Designing a nanobody against a maleylpyruvate isomerase domain protein

The target is a mycothiol-dependent maleylpyruvate isomerase metal-binding domain-containing protein from Nocardioidaceae.

Target sequence, possibly one domain of the protein: MSETETGTFTGVRPWDRPRDRFGWLPFDAYVALLRADVMRLREVAERGLEPRVPSCPGWTVGDVVAHTAEVYAHKVECTRSGREPDPWPPEGVAEQDRLDALDAAAGRLLQLFDAASPEDPSHTWWPPDQTVGFWMRRMALETAVHRLDAELGHGVPTPVDAALALDGIDELLVMMLAGDDWAEHGTEVPVDAAVRVTTAGRSWTVQLSAEAVTVDRSARGVVAVEVSGEPSPLYLWLWGRGGTQSLALVGDREVAGSFRRRIAEATQ

Starting nanobody, numbered sequentially along the chain: QLQLVESGGGLVQAGGSLRLSCTASGSFGNMGWFRQGPGKEREFVAYIIRSNGETYYADSVKGRFTISRDNAKNTLYLQMNSLKSEDTAVYYCAAVRVGKDKIEVWGKGTRVTVSS

Folding the sequences together gives this model.
Amino acid sequence: MSETETGTFTGVRPWDRPRDRFGWLPFDAYVALLRADVMRLREVAERGLEPRVPSCPGWTVGDVVAHTAEVYAHKVECTRSGREPDPWPPEGVAEQDRLDALDAAAGRLLQLFDAASPEDPSHTWWPPDQTVGFWMRRMALETAVHRLDAELGHGVPTPVDAALALDGIDELLVMMLAGDDWAEHGTEVPVDAAVRVTTAGRSWTVQLSAEAVTVDRSARGVVAVEVSGEPSPLYLWLWGRGGTQSLALVGDREVAGSFRRRIAEATQ
Amino acid sequence: QLQLVESGGGLVQAGGSLRLSCTASGSFGNMGWFRQGPGKEREFVAYIIRSNGETYYADSVKGRFTISRDNAKNTLYLQMNSLKSEDTAVYYCAAVRVGKDKIEVWGKGTRVTVSS
Repeated sequence: MSETETGTFTGVRPWDRPRDRFGWLPFDAYVALLRADVMRLREVAERGLEPRVPSCPGWTVGDVVAHTAEVYAHKVECTRSGREPDPWPPEGVAEQDRLDALDAAAGRLLQLFDAASPEDPSHTWWPPDQTVGFWMRRMALETAVHRLDAELGHGVPTPVDAALALDGIDELLVMMLAGDDWAEHGTEVPVDAAVRVTTAGRSWTVQLSAEAVTVDRSARGVVAVEVSGEPSPLYLWLWGRGGTQSLALVGDREVAGSFRRRIAEATQ
Repeated sequence: QLQLVESGGGLVQAGGSLRLSCTASGSFGNMGWFRQGPGKEREFVAYIIRSNGETYYADSVKGRFTISRDNAKNTLYLQMNSLKSEDTAVYYCAAVRVGKDKIEVWGKGTRVTVSS
């Protein structure tokens, strides 16, 4: 029983965490990686927009390009206005060539990032971090995954930068998976189990339940399964963008599959 | 659709305390408090994750404000202690979704005035 059920219980923890930037890269590294990955996305997409993207069912390379451009434009507007854009996308916007749209949107995003301090205010969907720096990280990670998606459409995948992938594992597990409001929208995968993810000397122990996910940045405790490997293939597997061929799964492989599906629910 | 109604605002002397409430029309997920001072942009105050109970605070209120929730009453609270004139603002509660396109629901706000 919590104190709330017999009296007032606060959700206050003794730990102060106004922002959780554990293990972040330098901000200029995010911007450099973003620039490299959007350049690669553009090069691959130039080979043709029509191939289907196996990691994004129902999408073509052109759809990945259009989505990515729209995401960039959205974050520029979030920063300009200081609020969630609404309506989005704007009414009356003329259709644009998808490669031209990517070029324009990426140019505006990179111009913003080049000119801003990472601590400059922006509107984000992560209330504790209302800064341009939040978007520098999120856009580097978003672009790395969608650059890979376009490459898969053309059969030419390349790894995600290892340091970026390592950071991305933390983002995905701690912010996206654990931060989701499972109690409100529920899950179709009500597994009750612990999973460990380990790479590059770092570990995350994830407790799954029907109503919550919690993550501890440690290797402590008993788990049903441990998933380990190099940062890039592990990160991509967590995103549903790769198999387990280069990963080690020790323990209950059905729980590992349930874990991957829970992540899919949190990221869609 | 979820509706959020804030209450508990008012006039209070500096150094005083006030407790804000936000009552939701149904079950609610992750919630936060924001505020907008005169002539300023709306800013983050506090946030609580429903599923794991983790809390976050703006630096300007850390140690003075406490966010909590009572799921049985569909109510979010903000306990505000050691109030300063800089805390004068309209306070809003919001339901926020992480990593999704959006679903933001905002209350209409409750005014807090801190007099010196």

Every structure and every effect on binding described here is a computed prediction, not a measurement.

What happens if Y56Q puts a glutamine just past the binder's second loop, CDR2? The variant comes out behind the starting design in the prediction. Tyr56 rests against the target's Arg17, Trp126 and Pro128, whereas with Gln56 the binder cannot be placed reliably. A flexible amide is probably a poor substitute for a flat ring against tryptophan and proline. The starting design remains the template, the best design so far, on which the next mutation is made.

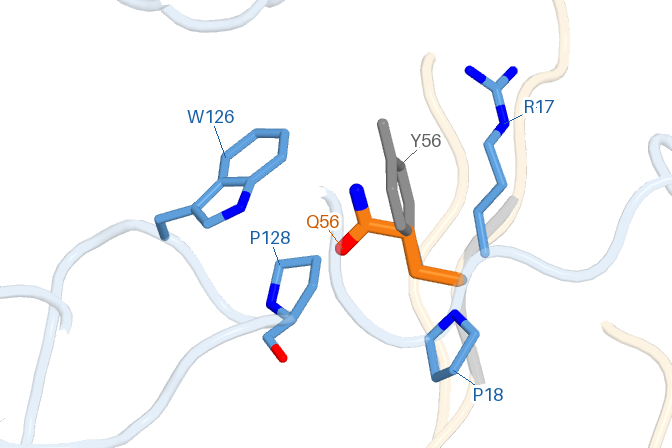
Y56Q laid onto the earlier design's pose, with the old side chain gray, the new one orange, and target residues Arg17, Pro18, Trp126 and Pro128 blue. These views use one predicted model apiece and draw its polar contacts as dashes; some don't hold up in repeat predictions, and the text doesn't count them.

How does G99R, in the middle of the binder's third loop, CDR3, fare? In the prediction it comes out far ahead. Gly99 only grazes the target's Trp125. Arg99 lies against the target's Asp180, His185 and Ala266, forms a salt bridge with Asp180, and hydrogen-bonds to the backbone of Glu265. A long, positive side chain seems well suited to this acidic patch. The binder also shifts, so that its Arg97 gains a salt bridge with the target's Glu184 and its Val98 leaves the target's Trp126. This variant becomes the template.

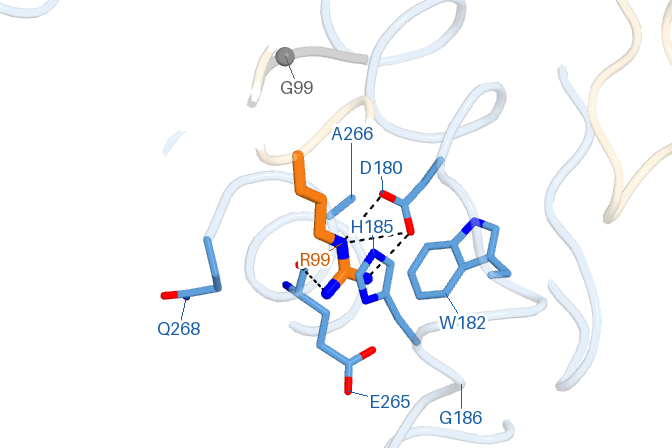
G99R, with the old binder laid onto the new pose, near target residues Asp180, His185, Glu265 and Ala266.

Further along CDR3, what does D101I do by trading an acid for a branched hydrocarbon? It comes out behind in the prediction, and Asp101 stays. Both side chains lean on the target's Trp125, so the contacts do not explain the difference. An aromatic neighbour is no guarantee that a greasier residue will do better.

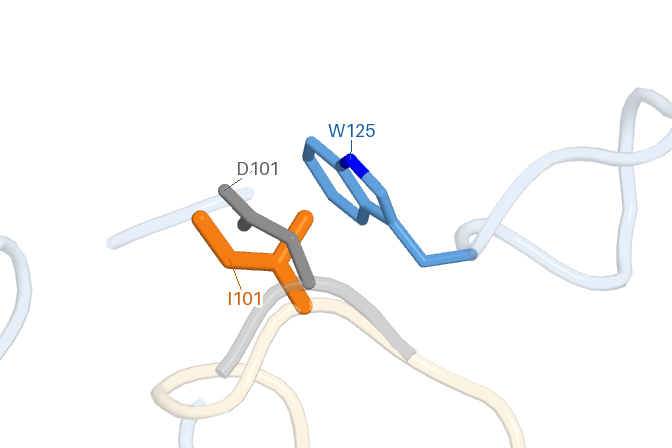
D101I beside the target's Trp125.

What comes of R99K, which exchanges one positive side chain for another? The prediction puts it behind the template. Lys99 settles against the target's Trp125 and Met176 and hydrogen-bonds to the backbone of Thr267, giving up arginine's contacts, including the salt bridge with Asp180. Charge alone appears insufficient: arginine's broad guanidinium group can engage an acid and a backbone carbonyl together, which may be harder for lysine's compact tip.

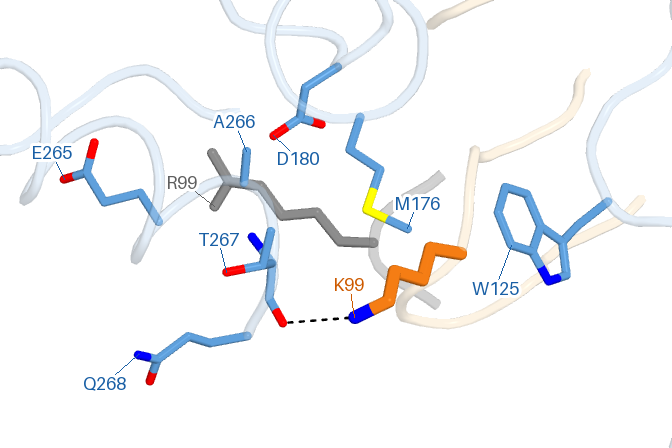
R99K among target residues Trp125, Met176, Asp180, Glu265 and Thr267.

And the same exchange earlier in the loop, R97K? This trial comes out about level, leaving the template as it is. Lys97 keeps the salt bridge that Arg97 makes with the target's Glu184, so here the two bases look interchangeable. The binder's Lys62 also gains a hydrogen bond to the backbone of the target's Asp16, with no clear benefit.

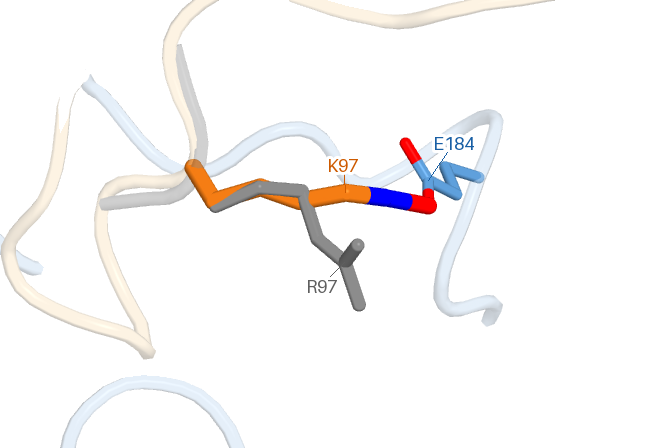
R97K beside the target's Glu184.

Where does R99T, with its short polar side chain, leave the design? Far behind in the prediction. No dependable bound arrangement emerges for this variant. Threonine is uncharged and presumably too short to span the target's Asp180 and the backbone of Glu265 as Arg99 does.

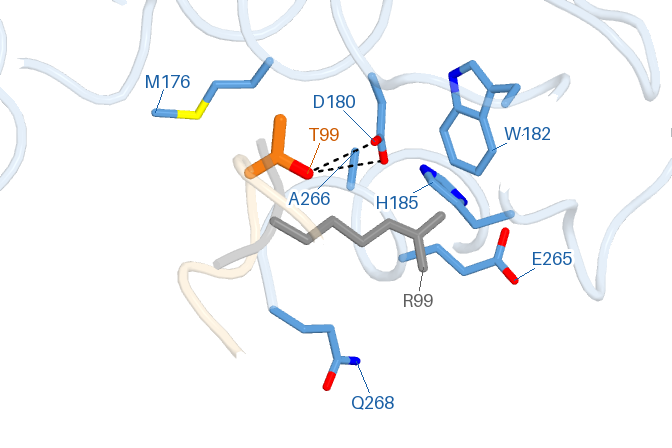
R99T with target residues Asp180, His185, Glu265 and Ala266.

Turning to the binder's first loop, CDR1, what is the effect of G29N? The mutation comes out far behind the template in the prediction. Gly29 just brushes the target's Asp181, and Asn29 makes similarly faint contact with Asp181 and Glu184. The binder's Arg50 even gains a salt bridge with that glutamate. These contacts do not account for so large a drop.

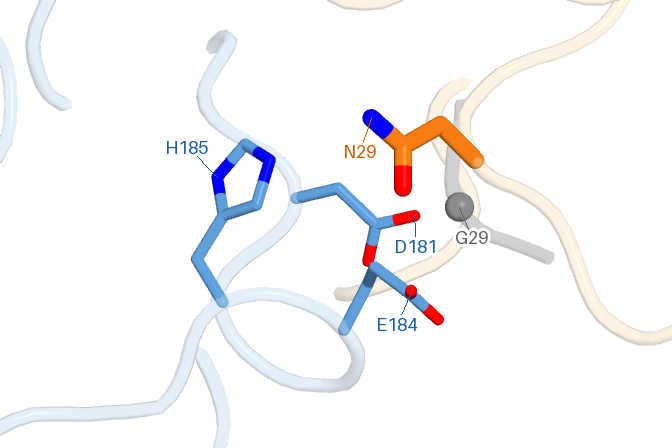
G29N near target residues Asp181, Glu184 and His185.

What if Y56G places a glycine beside CDR2? The prediction has it far behind. In the template, Tyr56 lies against the target's Trp126 and Pro128; without that side chain, the binder's placement becomes uncertain. Together with the glutamine variant, this suggests that the ring helps seat the binder on this nonpolar surface.

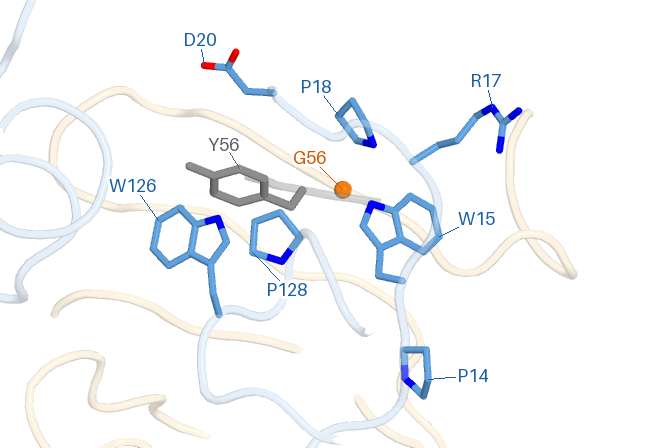
Y56G with target residues Arg17, Pro18, Trp126 and Pro128.

How does tryptophan do at the same position, as Y56W? It finishes roughly even with the template, so Tyr56 stays. Trp56 keeps the contacts with the target's Trp126 and Pro128 and also reaches Arg17. Elsewhere, the backbone of the binder's Gly29 gains a hydrogen bond to the target's Glu184, while the binder's Asp59 parts from the target's Pro18. The position seems to need an aromatic face, with no evident reward for a larger one.

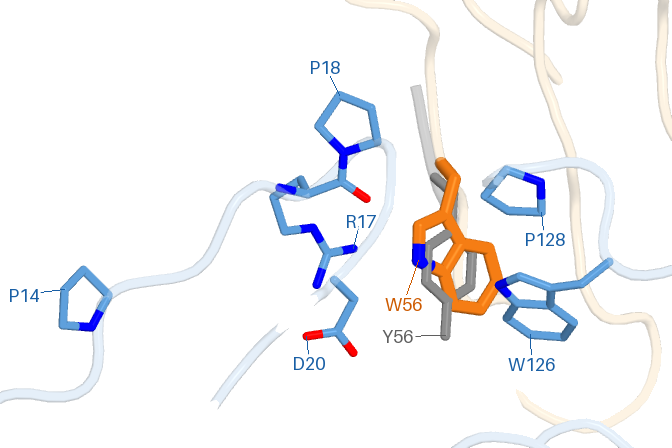
Y56W among target residues Arg17, Pro18, Trp126 and Pro128.

Back in CDR1, what follows from G29E? The prediction is essentially unchanged, and the template keeps Gly29. Where glycine skims the target's Asp181, Glu29 skims Glu184 and His185 as well. The target's Glu184 changes partners, losing the binder's Arg97 but gaining a hydrogen bond from Ser27 and a salt bridge from Arg50. The binder's Ser51 meets the target's Asp181, and its Arg50 leaves the target's Ala183. These changes may cancel out. Since glutamate is tolerated, the asparagine result cannot simply mean that only glycine fits.

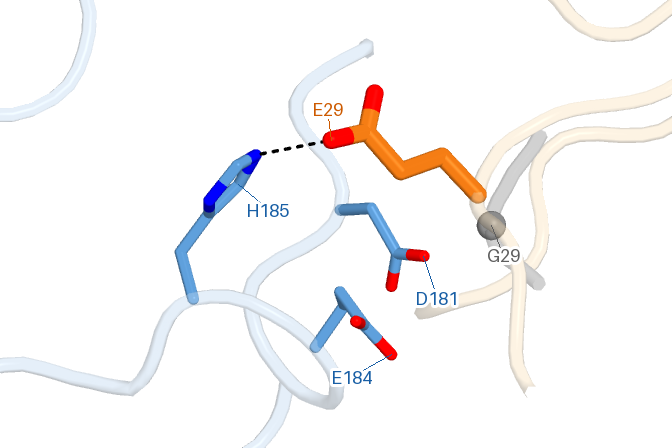
G29E near target residues Asp181, Glu184 and His185.

What does a smaller side chain in CDR3, V98A, bring? This variant comes out behind in the prediction. Val98 makes only glancing contact with the target's Trp125 and Gly179, and Ala98 is just as loosely associated with Gly179 and Asp180. Such light contacts explain little, though the loss of nonpolar bulk near Trp125 may matter.

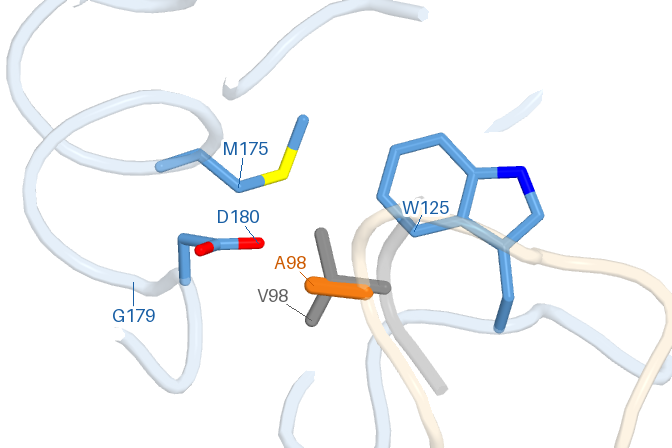
V98A with target residues Trp125, Met175, Gly179 and Asp180.

How does the middle of CDR3 respond to an aromatic ring, R99Y? The design lands far behind the template in the prediction. Its position on the target is left unresolved, so no contacts can be assigned to Tyr99. Tyrosine is large but cannot replace the salt bridge with the target's Asp180. With glycine, lysine and threonine also trailing, arginine's combination of reach, charge and hydrogen bonding is the likely advantage.

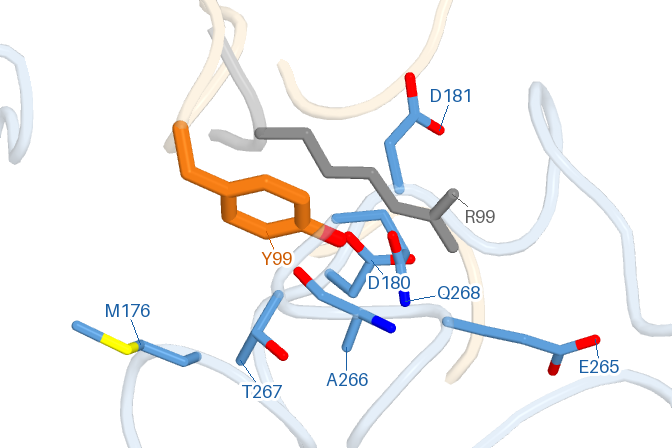
R99Y laid onto the earlier design's pose, near target residues Asp180, Asp181, Glu265 and Ala266.

Toward the end of CDR3, what happens when I103L swaps one isomer for another? Leucine comes out behind in the prediction. Ile103 sits against the target's His123 and Trp125, while Leu103 holds no consistent contact. New hydrogen bonds, from the binder's Asn30 backbone to the target's Asp181 and from the binder's Glu104 to the target's His123, do not make up the difference. Since size is unchanged, where the side chain branches probably determines the fit.

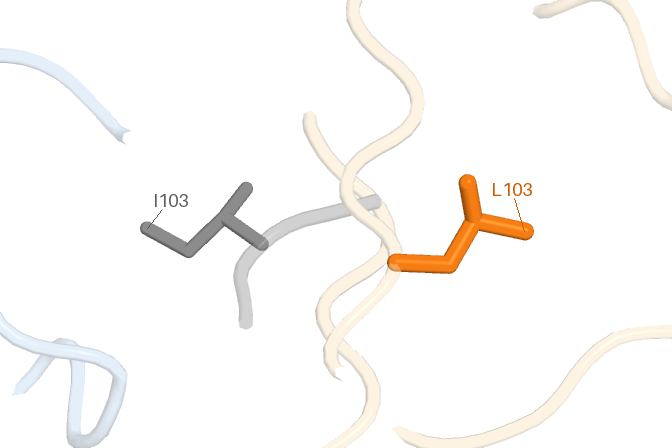
I103L, with the old binder laid onto the new pose and no target residue near enough to be drawn.

What about reversing a charge in CDR3 with D101R? It comes out far ahead in the prediction. Asp101 touches the target's Trp125; Arg101 keeps that contact, extends to Met176, and hydrogen-bonds to the backbone of Ala266. The binder's Lys62 also gains contact and a hydrogen bond with the target's Asp16, through that residue's backbone, and the binder's Val98 closes against the target's Gly179. Arginine plausibly wins by pairing a long stem with a hydrogen-donating tip, which neither aspartate nor isoleucine offers. The template now carries G99R and D101R.

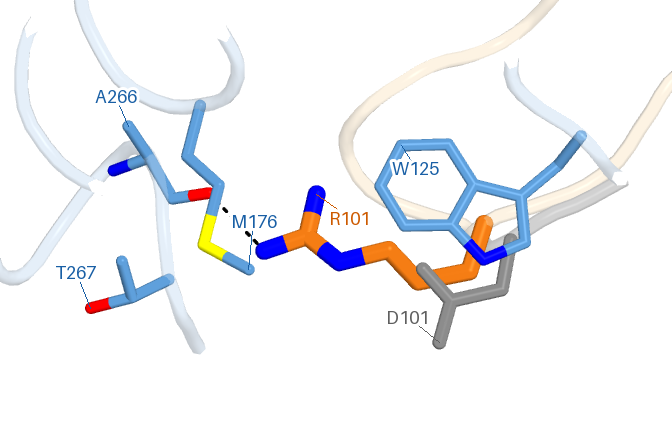
D101R among target residues Trp125, Met176, Ala266 and Thr267.

On this template, how does the longer, unbranched side chain of V98M compare? The prediction places it ahead. Val98 rests on the target's Gly179, whereas Met98 nestles among Trp125, Trp126, Met175 and Asp180, and its backbone hydrogen-bonds to Asp181. Flexible methionine appears to fill a largely nonpolar space that valine hardly reaches, which also fits the earlier setback with alanine. V98M joins the template.

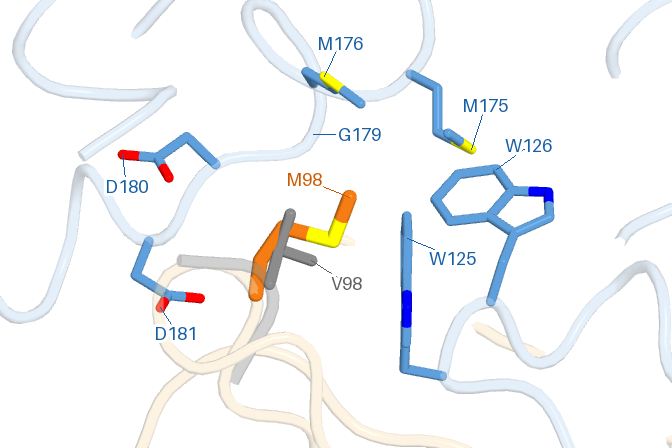
V98M among target residues Trp125, Trp126, Met175, Gly179, Asp180 and Asp181.

Next door, what is the result of R97Y? The two designs come out about level in the prediction, and Arg97 is retained. Tyr97 gives up the salt bridge with the target's Glu184 and leans on His185 instead. Meanwhile Glu184 picks up a hydrogen bond from the binder's Ser27 and a salt bridge from its Arg50. These substitute partners may be why a charge at position 97 is dispensable.

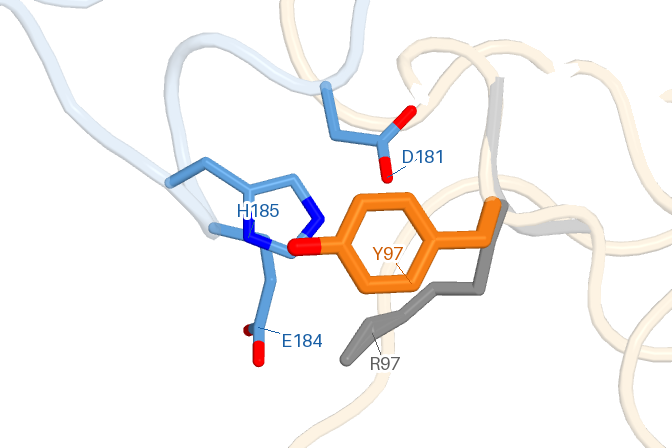
R97Y near target residues Asp181, Glu184 and His185.

What does Y47R do, on the binder strand leading into CDR2? It comes out far behind in the prediction and is not kept. Tyr47 covers the target's Trp126, Pro127 and Pro128, but with Arg47 no trustworthy placement is found. Aromatic rings pair well with proline and tryptophan, and a flexible, charged side chain is probably costly to bury against them.

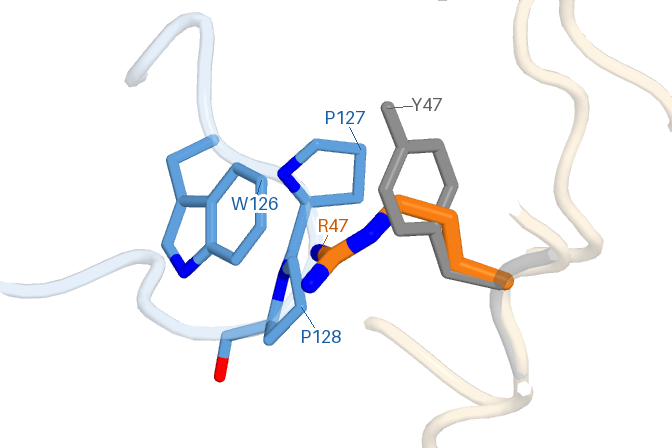
Y47R laid onto the earlier design's pose, beside target residues Trp126, Pro127 and Pro128.

The best design overall carries V98M, G99R and D101R. It comes out far ahead of the start in the prediction, with a confidently modelled interface.

Its sequence is: QLQLVESGGGLVQAGGSLRLSCTASGSFGNMGWFRQGPGKEREFVAYIIRSNGETYYADSVKGRFTISRDNAKNTLYLQMNSLKSEDTAVYYCAAVRMRKRKIEVWGKGTRVTVSS

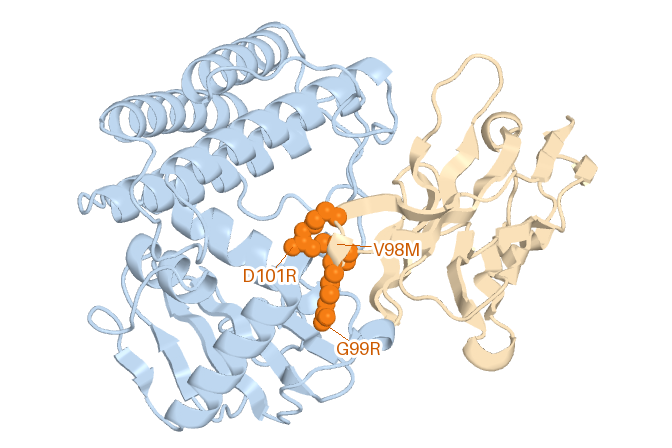
The whole final complex, with the target pale blue, the binder pale orange, and the side chains of V98M, G99R and D101R as orange spheres.

What, then, does this target want from a binder? Over its Trp126, Pro127 and Pro128, the predictions favor an aromatic surface: tyrosine at binder position 47, and tyrosine or tryptophan at 56. The binder's Phe34 and Phe44 also meet this loop, though no trial tests them. In CDR3 the predictions favor methionine at 98 to reach the target's tryptophans and Met175, arginine at 99 to pair with the target's Asp180, arginine at 101 to link the target's Trp125 with the backbone of Ala266, and isoleucine at 103 against the target's His123.

Binder position 97 is more forgiving, accepting arginine, lysine or tyrosine, and position 29 takes glycine or glutamate but fares badly with asparagine. For predicted binding, avoid removing the rings at 47 and 56, shortening the side chains at 98 and 101, or replacing Arg99. Even swaps that look conservative, such as lysine at 99 or leucine at 103, can lose the contacts that the predictions favor.